Scientist: Let's start with the surface the binder covers. It is mostly oily: two helical stretches supply leucines, prolines, a valine and a tyrosine, and beside them lie a loop with an arginine and a phenylalanine and a C-terminal tail that ends in glycines. The target is a ThiS family protein from Couchioplanes caeruleus, and the binder is a 93-residue minibinder.
The target's sequence: MHIRLPGTLLHYVGHSDALIYDAGTVRDALSMLVQEYPPLGLVLLDPTGQVQRFHSLFLNGEQLRNDELDRSAAADDRLEVLTAIAGG
The starting binder's sequence: SMEEEIRRLMEEFDRLQNEFFRKLEEALDIAMGGGPLDEAKVRRLIRELEEIKRKIMAVARKLGEMGQVNYDMVEEMLNVLLRNLRNAFRAAQ

Co-folded model of the target and the binder:
């Protein structure tokens, strides 16, 4: 799975654009990411391990909710993290 | 024009958020880094982050009145992140 972070979070990963994880689920990929970059975990996840509600996740362009993180992940899947604070 | 004012405010909002997240990353690295804890530096960074939050919220209020951002969500994000930093700092002391 390929993970893309918003520009505000790129400092936590040294501005790497090659966040690639061999994970069975989206949750496993996020867990691997925060294990590699622990300070990112406090920004990305809440204490229960769910994604902070001020972020949005998109898997191959489809928005995911926090109850969908156990969906299967393929090697060429693309997960995008955005900070979704635009008004409506 | 209104469109130019929105663009100016969105650019300022983005700049301030980038500054907030950059300083937050610096503070978290110190608090979570496992080396000697520079408490004075973390306290200074927390004060700076609180000042940046005030600036963000002022811009977010104007943008929220224009329907461009969710003011309450911005405030919640900044408050959660500052709380997480303070908790990490306390745990490191």
């Amino acid at each position: 799975m390929h993970i893309r972070l918003p520009g505000t979070l790129l400092h936590y990963v040294g501005h790497s654009d090659a966040l690639i994880y061999d994970a069975g689920t989206v949750r496993d990929a996020l867990s691997m990411l925060v294990q590699e970059y622990p300070p990112l975990g406090l920004v990305l996840l809440d204490p229960t391990g769910q994604v902070q509600r001020f972020h949005s996740l998109f898997l191959n362009g489809e928005q995911l909710r926090n109850d969908e993180l156990d969906r299967s992940a393929a090697a060429d899947d693309r997960l995008e993290v955005l900070t979704a604070i635009a008004g409506g | 024009s209104m469109e130019e004012e929105i663009r100016r405010l969105m650019e300022e909002f983005d700049r301030l958020q980038n500054e907030f997240f950059r300083k937050l990353e610096e503070a978290l690295d110190i608090a979570m880094g496992g080396g000697p804890l520079d408490e004075a530096k973390v306290r200074r960074l927390i004060r700076e982050l609180e000042e940046i939050k005030r600036k963000i919220m002022a811009v977010a209020r104007k943008l929220g009145e224009m329907g461009q951002v969710n003011y309450d969500m911005v405030e919640e994000m900044l408050n959660v992140l500052l709380r997480n930093l303070r908790n990490a700092f306390r745990a490191a002391q």
How does the binder sit on that surface?

Colleague: Every structure and every binding result we discuss is a model's output; none of it was measured in a lab. In the modelled complex, binder helices 1 and 3 do most of the work. From helix 1, F21 lies against the target's T8 and L9, while M32 covers P38, P39 and L42. From helix 3, M73, M77, V80 and L81 gather around the target's F54, and M77 also reaches I85. The binder's E76 forms a salt bridge with the target's R53, and N84's side chain hydrogen-bonds to the backbone of L42. That starting design is our first template.

Scientist: Take E to R at position 5, in helix 1. How does this variant stack up against the template on binding?

Colleague: Roughly level, by prediction, so the template stays as it is. Neither E5 nor R5 has a lasting contact with the target. Reversing a charge probably matters little where the side chain meets nothing.

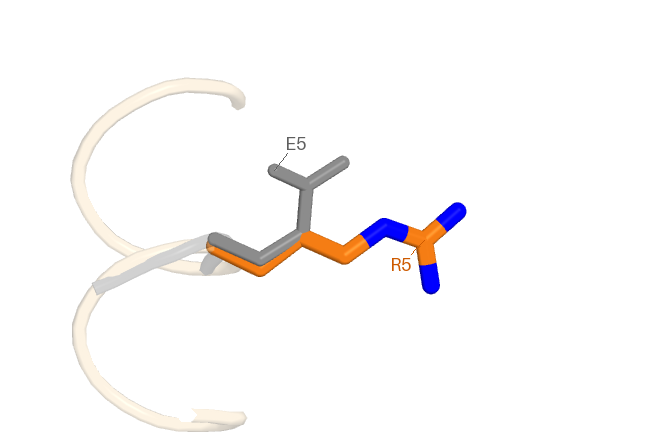
E to R at position 5, old side chain gray and new one orange, with no target residue (blue) close enough to be drawn. Dashes in these pictures mark polar contacts in a single prediction; the description keeps to bonds found in a majority of the models.

Scientist: Next, two helix substitutions together: L to M at position 24 and M to L at position 77. Do they damage binding?

Colleague: They do; predicted binding suffers, and the template is kept. L77 still touches the target's F54 and I85 and adds T83, but M24 loses L24's slight contact with Y12 and V43. The whole binder also shifts. F21 comes away from the target's L9, R22 from H11 and E25 from Y12, while L28 gains Y12 and E76 gains F54. The losses along helix 1 may outweigh the gains, though the pair can't tell us which substitution is responsible.

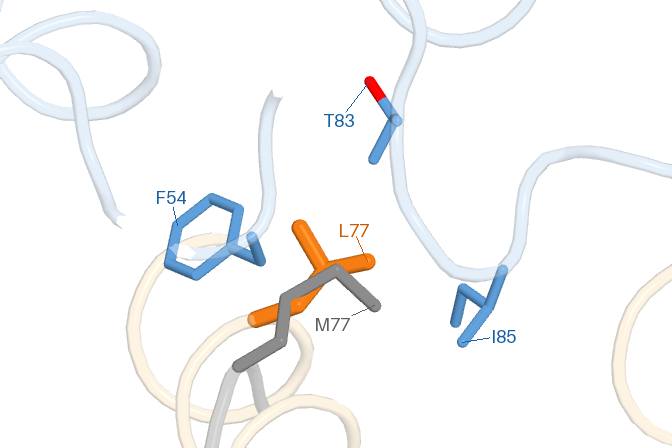
M to L at position 77, with the target's F54, T83 and I85.

Scientist: What about D to L at position 29 with V to F at position 74? Does the binder become less sticky toward the target?

Colleague: Yes, less sticky in the prediction, so neither substitution is kept. The direct contacts look healthy: L29 rests on the target's P39, which D29 only grazed, and F74 still meets I85 as V74 did. Elsewhere, F21 loses the target's L9 and R22 loses H11, while L28 picks up Y12. Extra oily surface at these two positions evidently isn't enough, but the contacts don't say which one costs more.

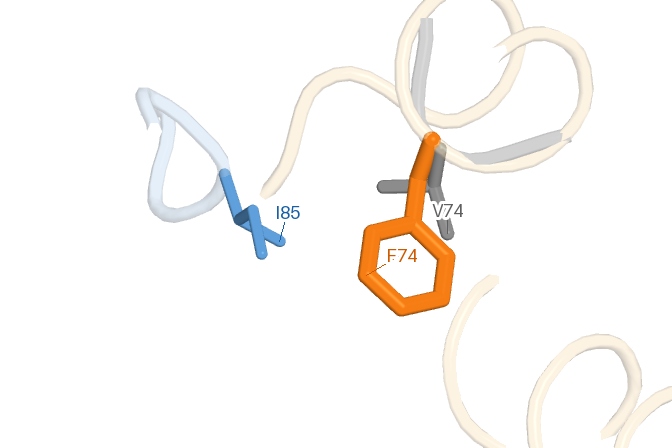
V to F at position 74, with the target's I85.

Scientist: Now M to D at position 32 and M to K at position 77. How would you characterise their impact on the bound state?

Colleague: It is strongly destabilised, according to the model, and the template stands. M32 lies on the target's P38, P39 and L42, and M77 on F54 and I85. The model gives no trustworthy placement for the variant, so there are no new contacts to compare. A likely reason is that both substitutions put a charge where an uncharged side chain met oily residues.

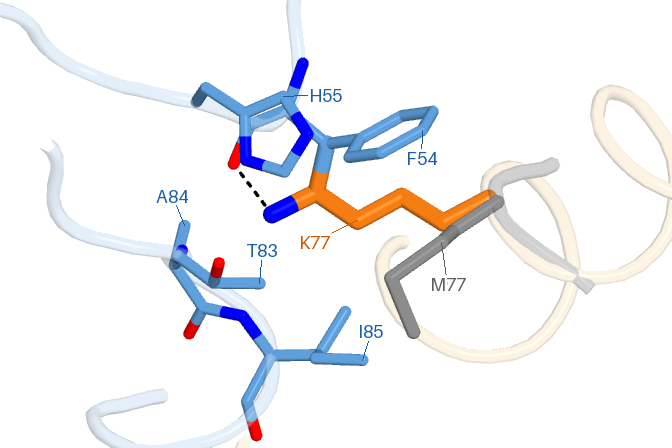
M to K at position 77, with the target's F54, H55, T83, A84 and I85.

Scientist: Then E to Q at position 76 plus L to D at position 81, both in helix 3. How does that variant compare with the template?

Colleague: Far behind it on predicted binding, so the template is unchanged. In the template, E76 pairs its charge with the target's R53, and L81 sits against V43 and F54. Again the variant has no placement worth reading. Q removes a charge that suited R53, and D brings one to an oily spot. Either could hurt, and this pair doesn't separate them.

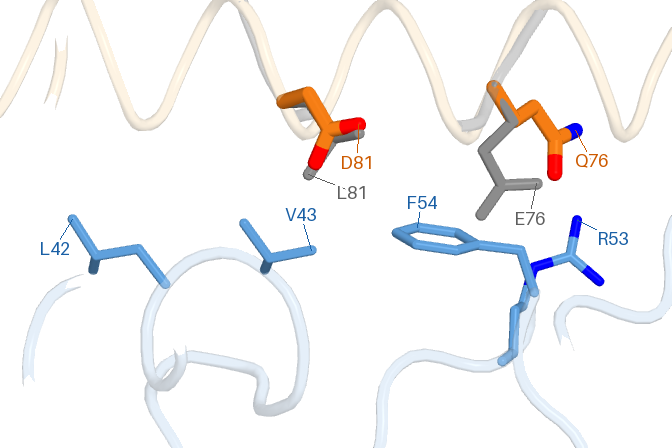
L to D at position 81 and E to Q at position 76, laid onto the earlier design's pose, with the target's L42, V43, R53 and F54.

Scientist: Does V to A at position 69, in the loop before helix 3, together with M to Q at position 73, damage binding?

Colleague: It does, and severely, by prediction; the template stays. V69 has no lasting contact with the target, whereas M73 touches R53, F54 and I85. The variant's own pose is too uncertain to interpret. The polar Q is perhaps a poorer match for F54 and I85, but the smaller side chain at 69 can't be ruled out as a contributor.

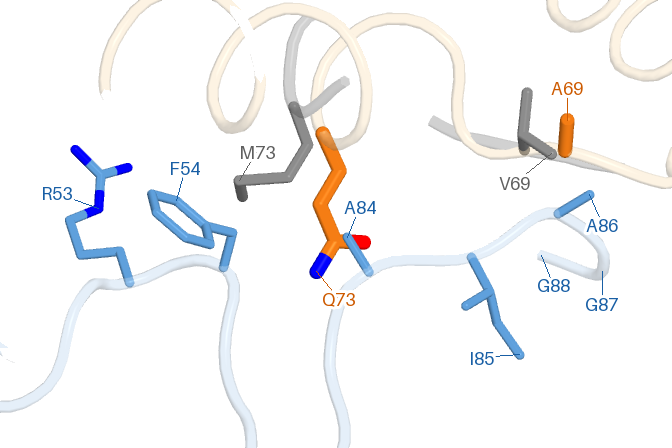
M to Q at position 73 and V to A at position 69, with the target's R53, F54, A84, I85, A86, G87 and G88.

Scientist: Consider M to V at position 32 with E to Q at position 76. Is the binder less sticky now?

Colleague: Yes, far less sticky in the prediction, and the template is retained. This time the contacts can be read. V32 keeps the target's P39 but loses P38 and L42, consistent with a shorter side chain covering less. Q76 still touches R53 and hydrogen-bonds to it, without the salt bridge. L28 gains L42, which doesn't rescue the variant. The two effects remain entangled.

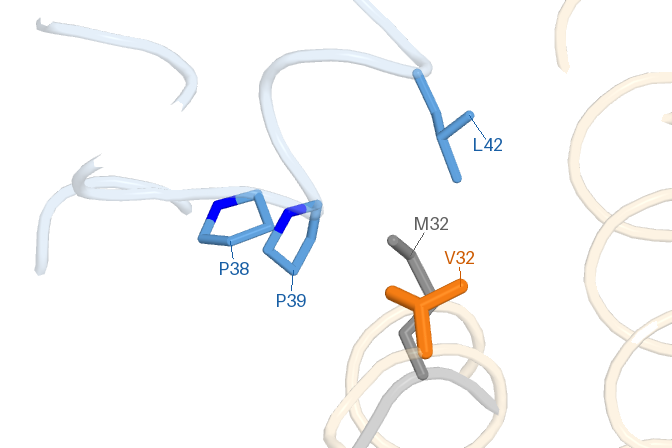
M to V at position 32, with the target's P38, P39 and L42.

Scientist: And N to T at position 18 with N to L at position 84: what happens to the bound state?

Colleague: It is predicted to be heavily destabilised, so both substitutions are dropped. N18 only brushes the target's T8, but N84's side chain hydrogen-bonds to the backbone of L42. L has no polar group to make that bond, which may be part of the cost. The model offers no reliable pose for the variant, so that stays a suspicion.

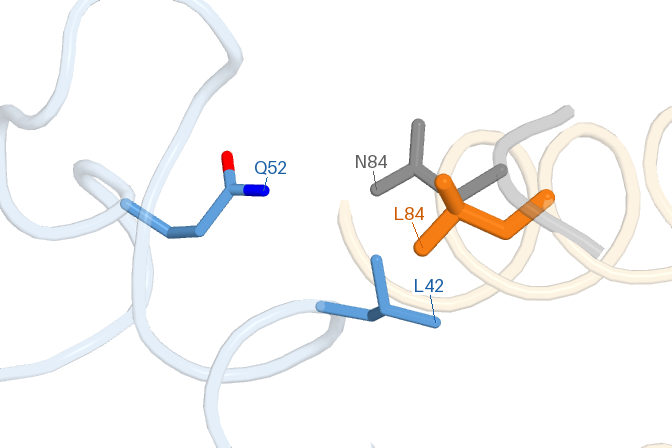
N to L at position 84, with the target's L42 and Q52.

Scientist: Try N to E at position 18 and E to Y at position 76. How does this variant stack up?

Colleague: Ahead of the template, by prediction, so E18 and Y76 both carry forward. E18 has no lasting contact, where N18 had a slight one with the target's T8. Y76 gives up the salt bridge but lies against both R53 and F54. An aromatic ring can suit an arginine and a phenylalanine at once, which may repay the lost charge pairing. R22 does lose H11, and the gain belongs to the pair until something isolates Y76.

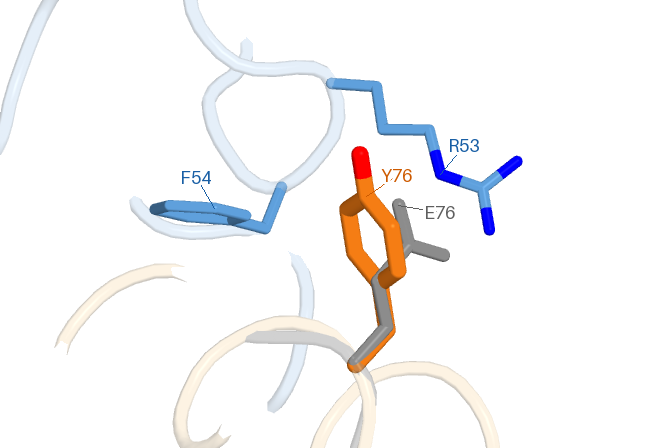
E to Y at position 76, with the target's R53 and F54.

Scientist: On that new template, Q to L at position 17 and Q to K at position 68, the latter in the loop. Any damage to binding?

Colleague: None; predicted binding improves, and L17 and K68 join the template. L17 grazes the target's I85 much as Q17 did. At position 68, a glancing contact with G87 becomes a hydrogen bond between the two backbones, and E25's backbone gains one to Y12. Those added bonds could account for the improvement. Since K68's bond comes from its backbone, the contacts don't show that the lysine side chain itself matters.

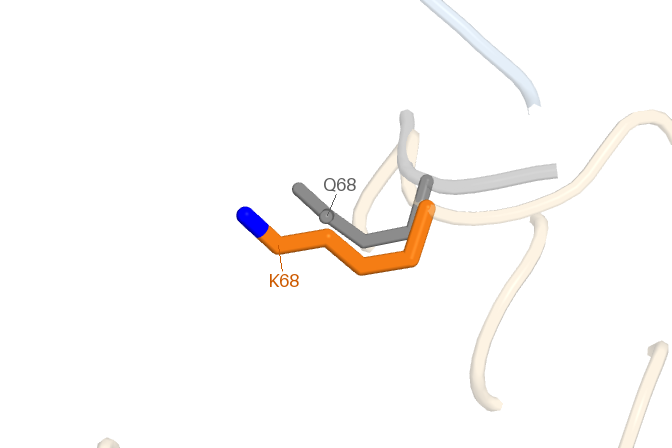
Q to K at position 68, with no target residue close enough to be drawn.

Scientist: Next, M to F at position 77 and V to I at position 80. Does the binder become less sticky?

Colleague: Yes, much less sticky, the model says, and the template holds. Yet the direct contacts grow: F77 touches the target's F54, T83 and I85, and I80 touches L42 as well as F54. But the binder shifts. F13 loses I85, F21 loses L9, and E25's backbone loses its bond to Y12. L17, L28 and Y76 gain contacts with I85, Y12 and Q52 respectively, without making up the difference. Bulkier side chains may not fit the template's pose, though we can't say which one matters.

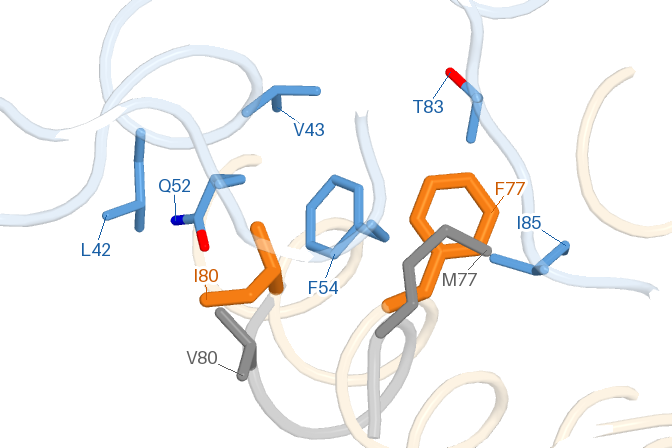
M to F at position 77 and V to I at position 80, with the target's L42, V43, Q52, F54, T83 and I85.

Scientist: How about N to L at position 70 with V to I at position 74? What is the impact on the bound state?

Colleague: Essentially unaltered in the prediction, so the template isn't replaced. Position 70 keeps its backbone-to-backbone hydrogen bond with the target's I85, and L70's side chain adds contact with I85, A86 and G87. I74 still meets I85, as V74 does. Swapping one small oily residue for a similar one is plausibly harmless. Why L70's extra contacts bring no benefit, the model doesn't reveal.

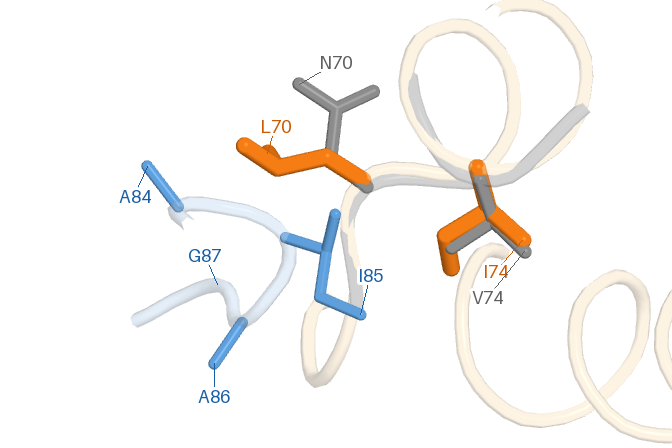
N to L at position 70 and V to I at position 74, with the target's A84, I85, A86 and G87.

Scientist: Now L back to Q at position 17, along with N to A at position 84. How does it compare?

Colleague: Behind the template on predicted binding, so L17 and N84 stay. Q17 grazes the target's I85 just as L17 does. A84 keeps only a faint touch on L42, and its side chain can't form N84's hydrogen bond, a likely part of the loss. F21 also loses L9, and E25's backbone loses its bond to Y12. Position 17 may contribute too.

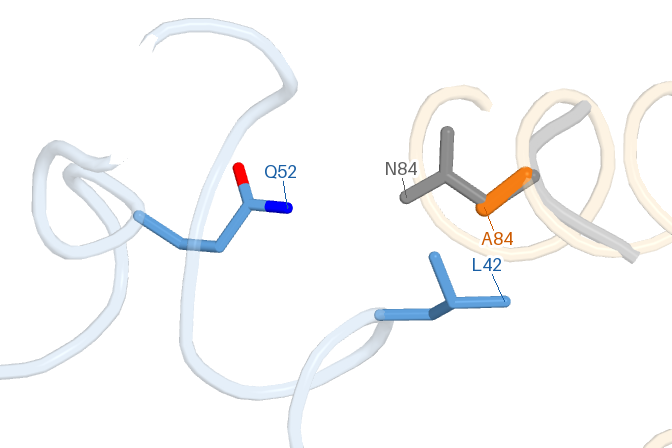
N to A at position 84, with the target's L42 and Q52.

Scientist: A single substitution: D to E at position 72, at the start of helix 3. Does it damage binding?

Colleague: It doesn't; predicted binding is stable, and the template remains. Neither residue has a lasting contact with the target, and both carry a negative charge, so little change is unsurprising.

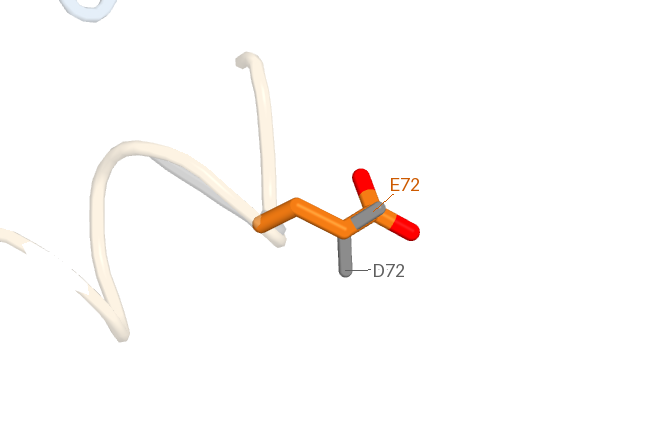
D to E at position 72, with no target residue close enough to be drawn.

Scientist: Another single one: L to I at position 81. Is the binder less sticky with it?

Colleague: Yes, by a large margin in the prediction, and L81 is kept. I81 still touches the target's V43 but loses F54. F21 also loses L9, and E25 loses both its side-chain contact and its backbone bond with Y12; L28's new contact with Y12 doesn't compensate. L and I are equally oily, so the difference in side-chain shape is the likely cause. Here nothing else changed, so the loss does belong to position 81.

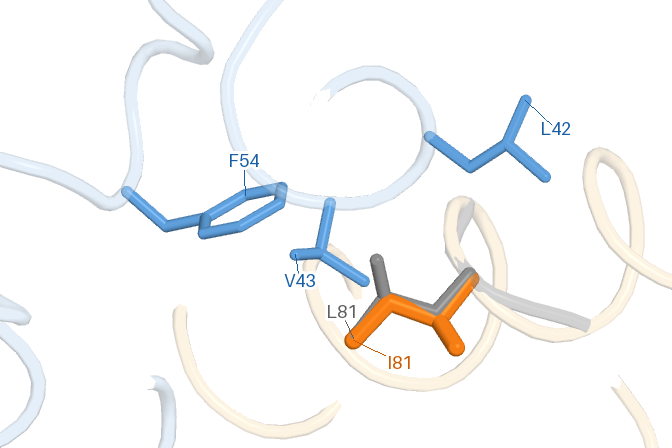
L to I at position 81, with the target's L42, V43 and F54.

Scientist: Then K to H at position 68 with M to L at position 77. What does that do to the bound state?

Colleague: It is strongly destabilised, by prediction, so K68 and M77 remain. H68 keeps the backbone bond with the target's G87, and L77 keeps F54 and I85, so the substituted positions don't explain the fall. The pose shifts, though: F13 loses I85, F21 loses L9 and E25's backbone loses Y12. L28 gains Y12, and Y76 gains a contact and a hydrogen bond with Q52. The displaced helix 1 contacts may be the cost.

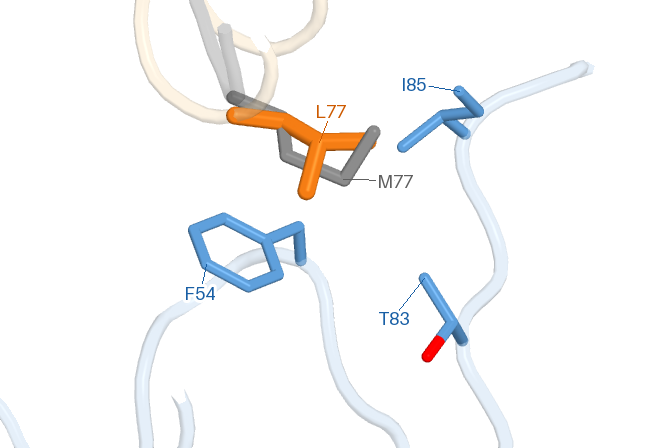
M to L at position 77, with the target's F54, T83 and I85.

Scientist: One on its own in helix 1: E to F at position 25. How does it stack up against the template?

Colleague: Ahead of it in the prediction, and F25 enters the template. E25 touches the target's H11 and Y12 and has a backbone bond to Y12. F25 gives up H11 and that bond, but spreads over L9, Y12, P39, L40 and V43. D29 now contacts and hydrogen-bonds Y12 as well. A large aromatic side chain plausibly suits this oily patch better than a charged one, and as the only substitution it earns the credit.

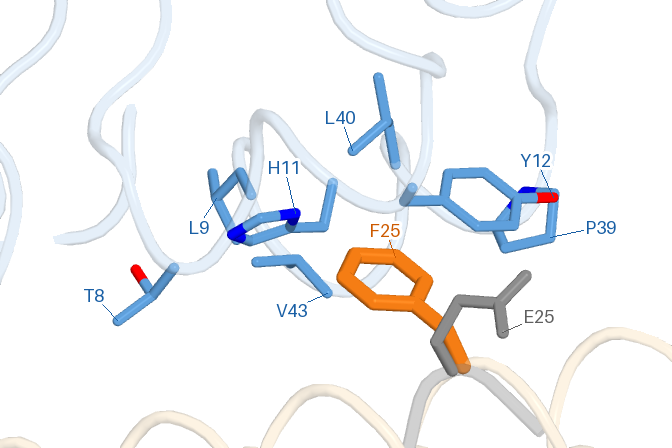
E to F at position 25, with the target's T8, L9, H11, Y12, P39, L40 and V43.

Scientist: And V to P at position 80 with N to Y at position 84? Does that harm binding?

Colleague: It does, badly, according to the model, so the template is unchanged. V80 touches the target's F54, and N84 both contacts L42 and hydrogen-bonds to its backbone. The variant gets no dependable placement. Proline tends to disrupt helices, and position 80 is within helix 3, so it is a natural suspect; the larger Y84 may also contribute.

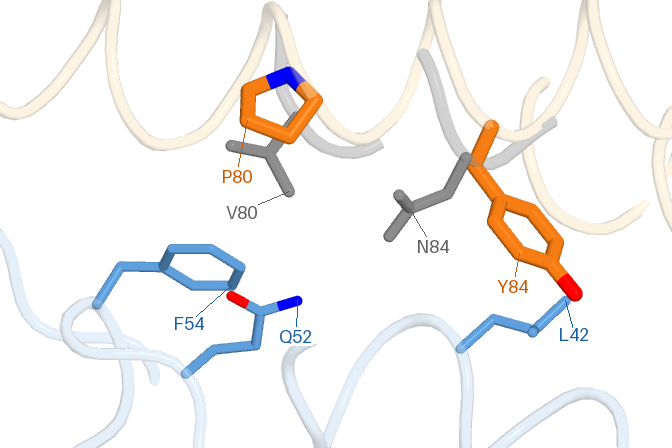
N to Y at position 84 and V to P at position 80, with the target's L42, Q52 and F54.

Scientist: So which design finishes as the overall best?

Colleague: The template carrying L17, E18, F25, K68 and Y76. It is predicted to bind far better than the starting design, and its modelled interface is a confident one.
Its sequence: SMEEEIRRLMEEFDRLLEEFFRKLFEALDIAMGGGPLDEAKVRRLIRELEEIKRKIMAVARKLGEMGKVNYDMVEYMLNVLLRNLRNAFRAAQ

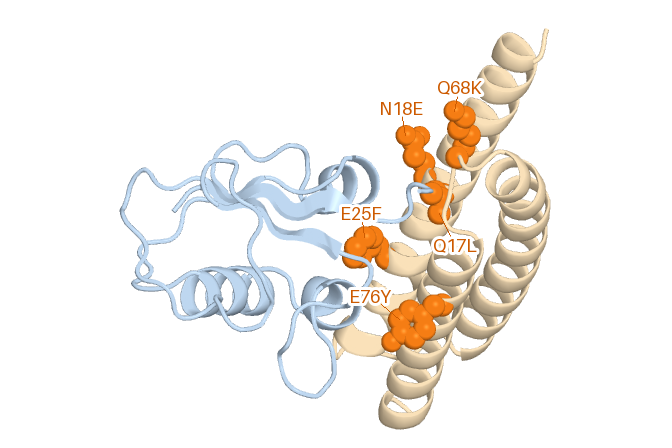
The whole final complex, target pale blue and binder pale orange, with the side chains that differ from the start as orange spheres.

Scientist: What, then, does this target want from a binder?

Colleague: The predictions favor an oily, well-fitted face on two helices. The clearest lessons come from single substitutions. At position 25, they favor a large aromatic over a charge, because F reaches the target's L9, Y12, P39, L40 and V43. At position 81, they favor L over the similarly oily I, so shape counts as well as greasiness.

The rest is less certain, because substitutions came in pairs. M is the safest choice at 77: L, K and F all accompany losses, even when contacts with F54 and I85 survive. Keep M at 32 and 73 too, since the replacements tried there, charged, shorter or polar, all sit in far weaker variants. Keep V at 80, and avoid proline there. At 74, V and I look interchangeable, while F appears in a weaker variant. Keep N at 84 for its hydrogen bond to L42's backbone; L, A and Y all come with losses.

At 76, Y facing R53 and F54 is favored over E, and Q appears only in much weaker variants. In the loop, hold the backbone bonds from 68 and 70 to the target's G87 and I85. Positions 5 and 72 touch nothing and tolerate the changes tried, so they offer little to gain. Above all, avoid charges on the oily face, and don't judge a substitution by its own contacts alone: several variants keep those and still lose helix 1's hold on L9 and Y12.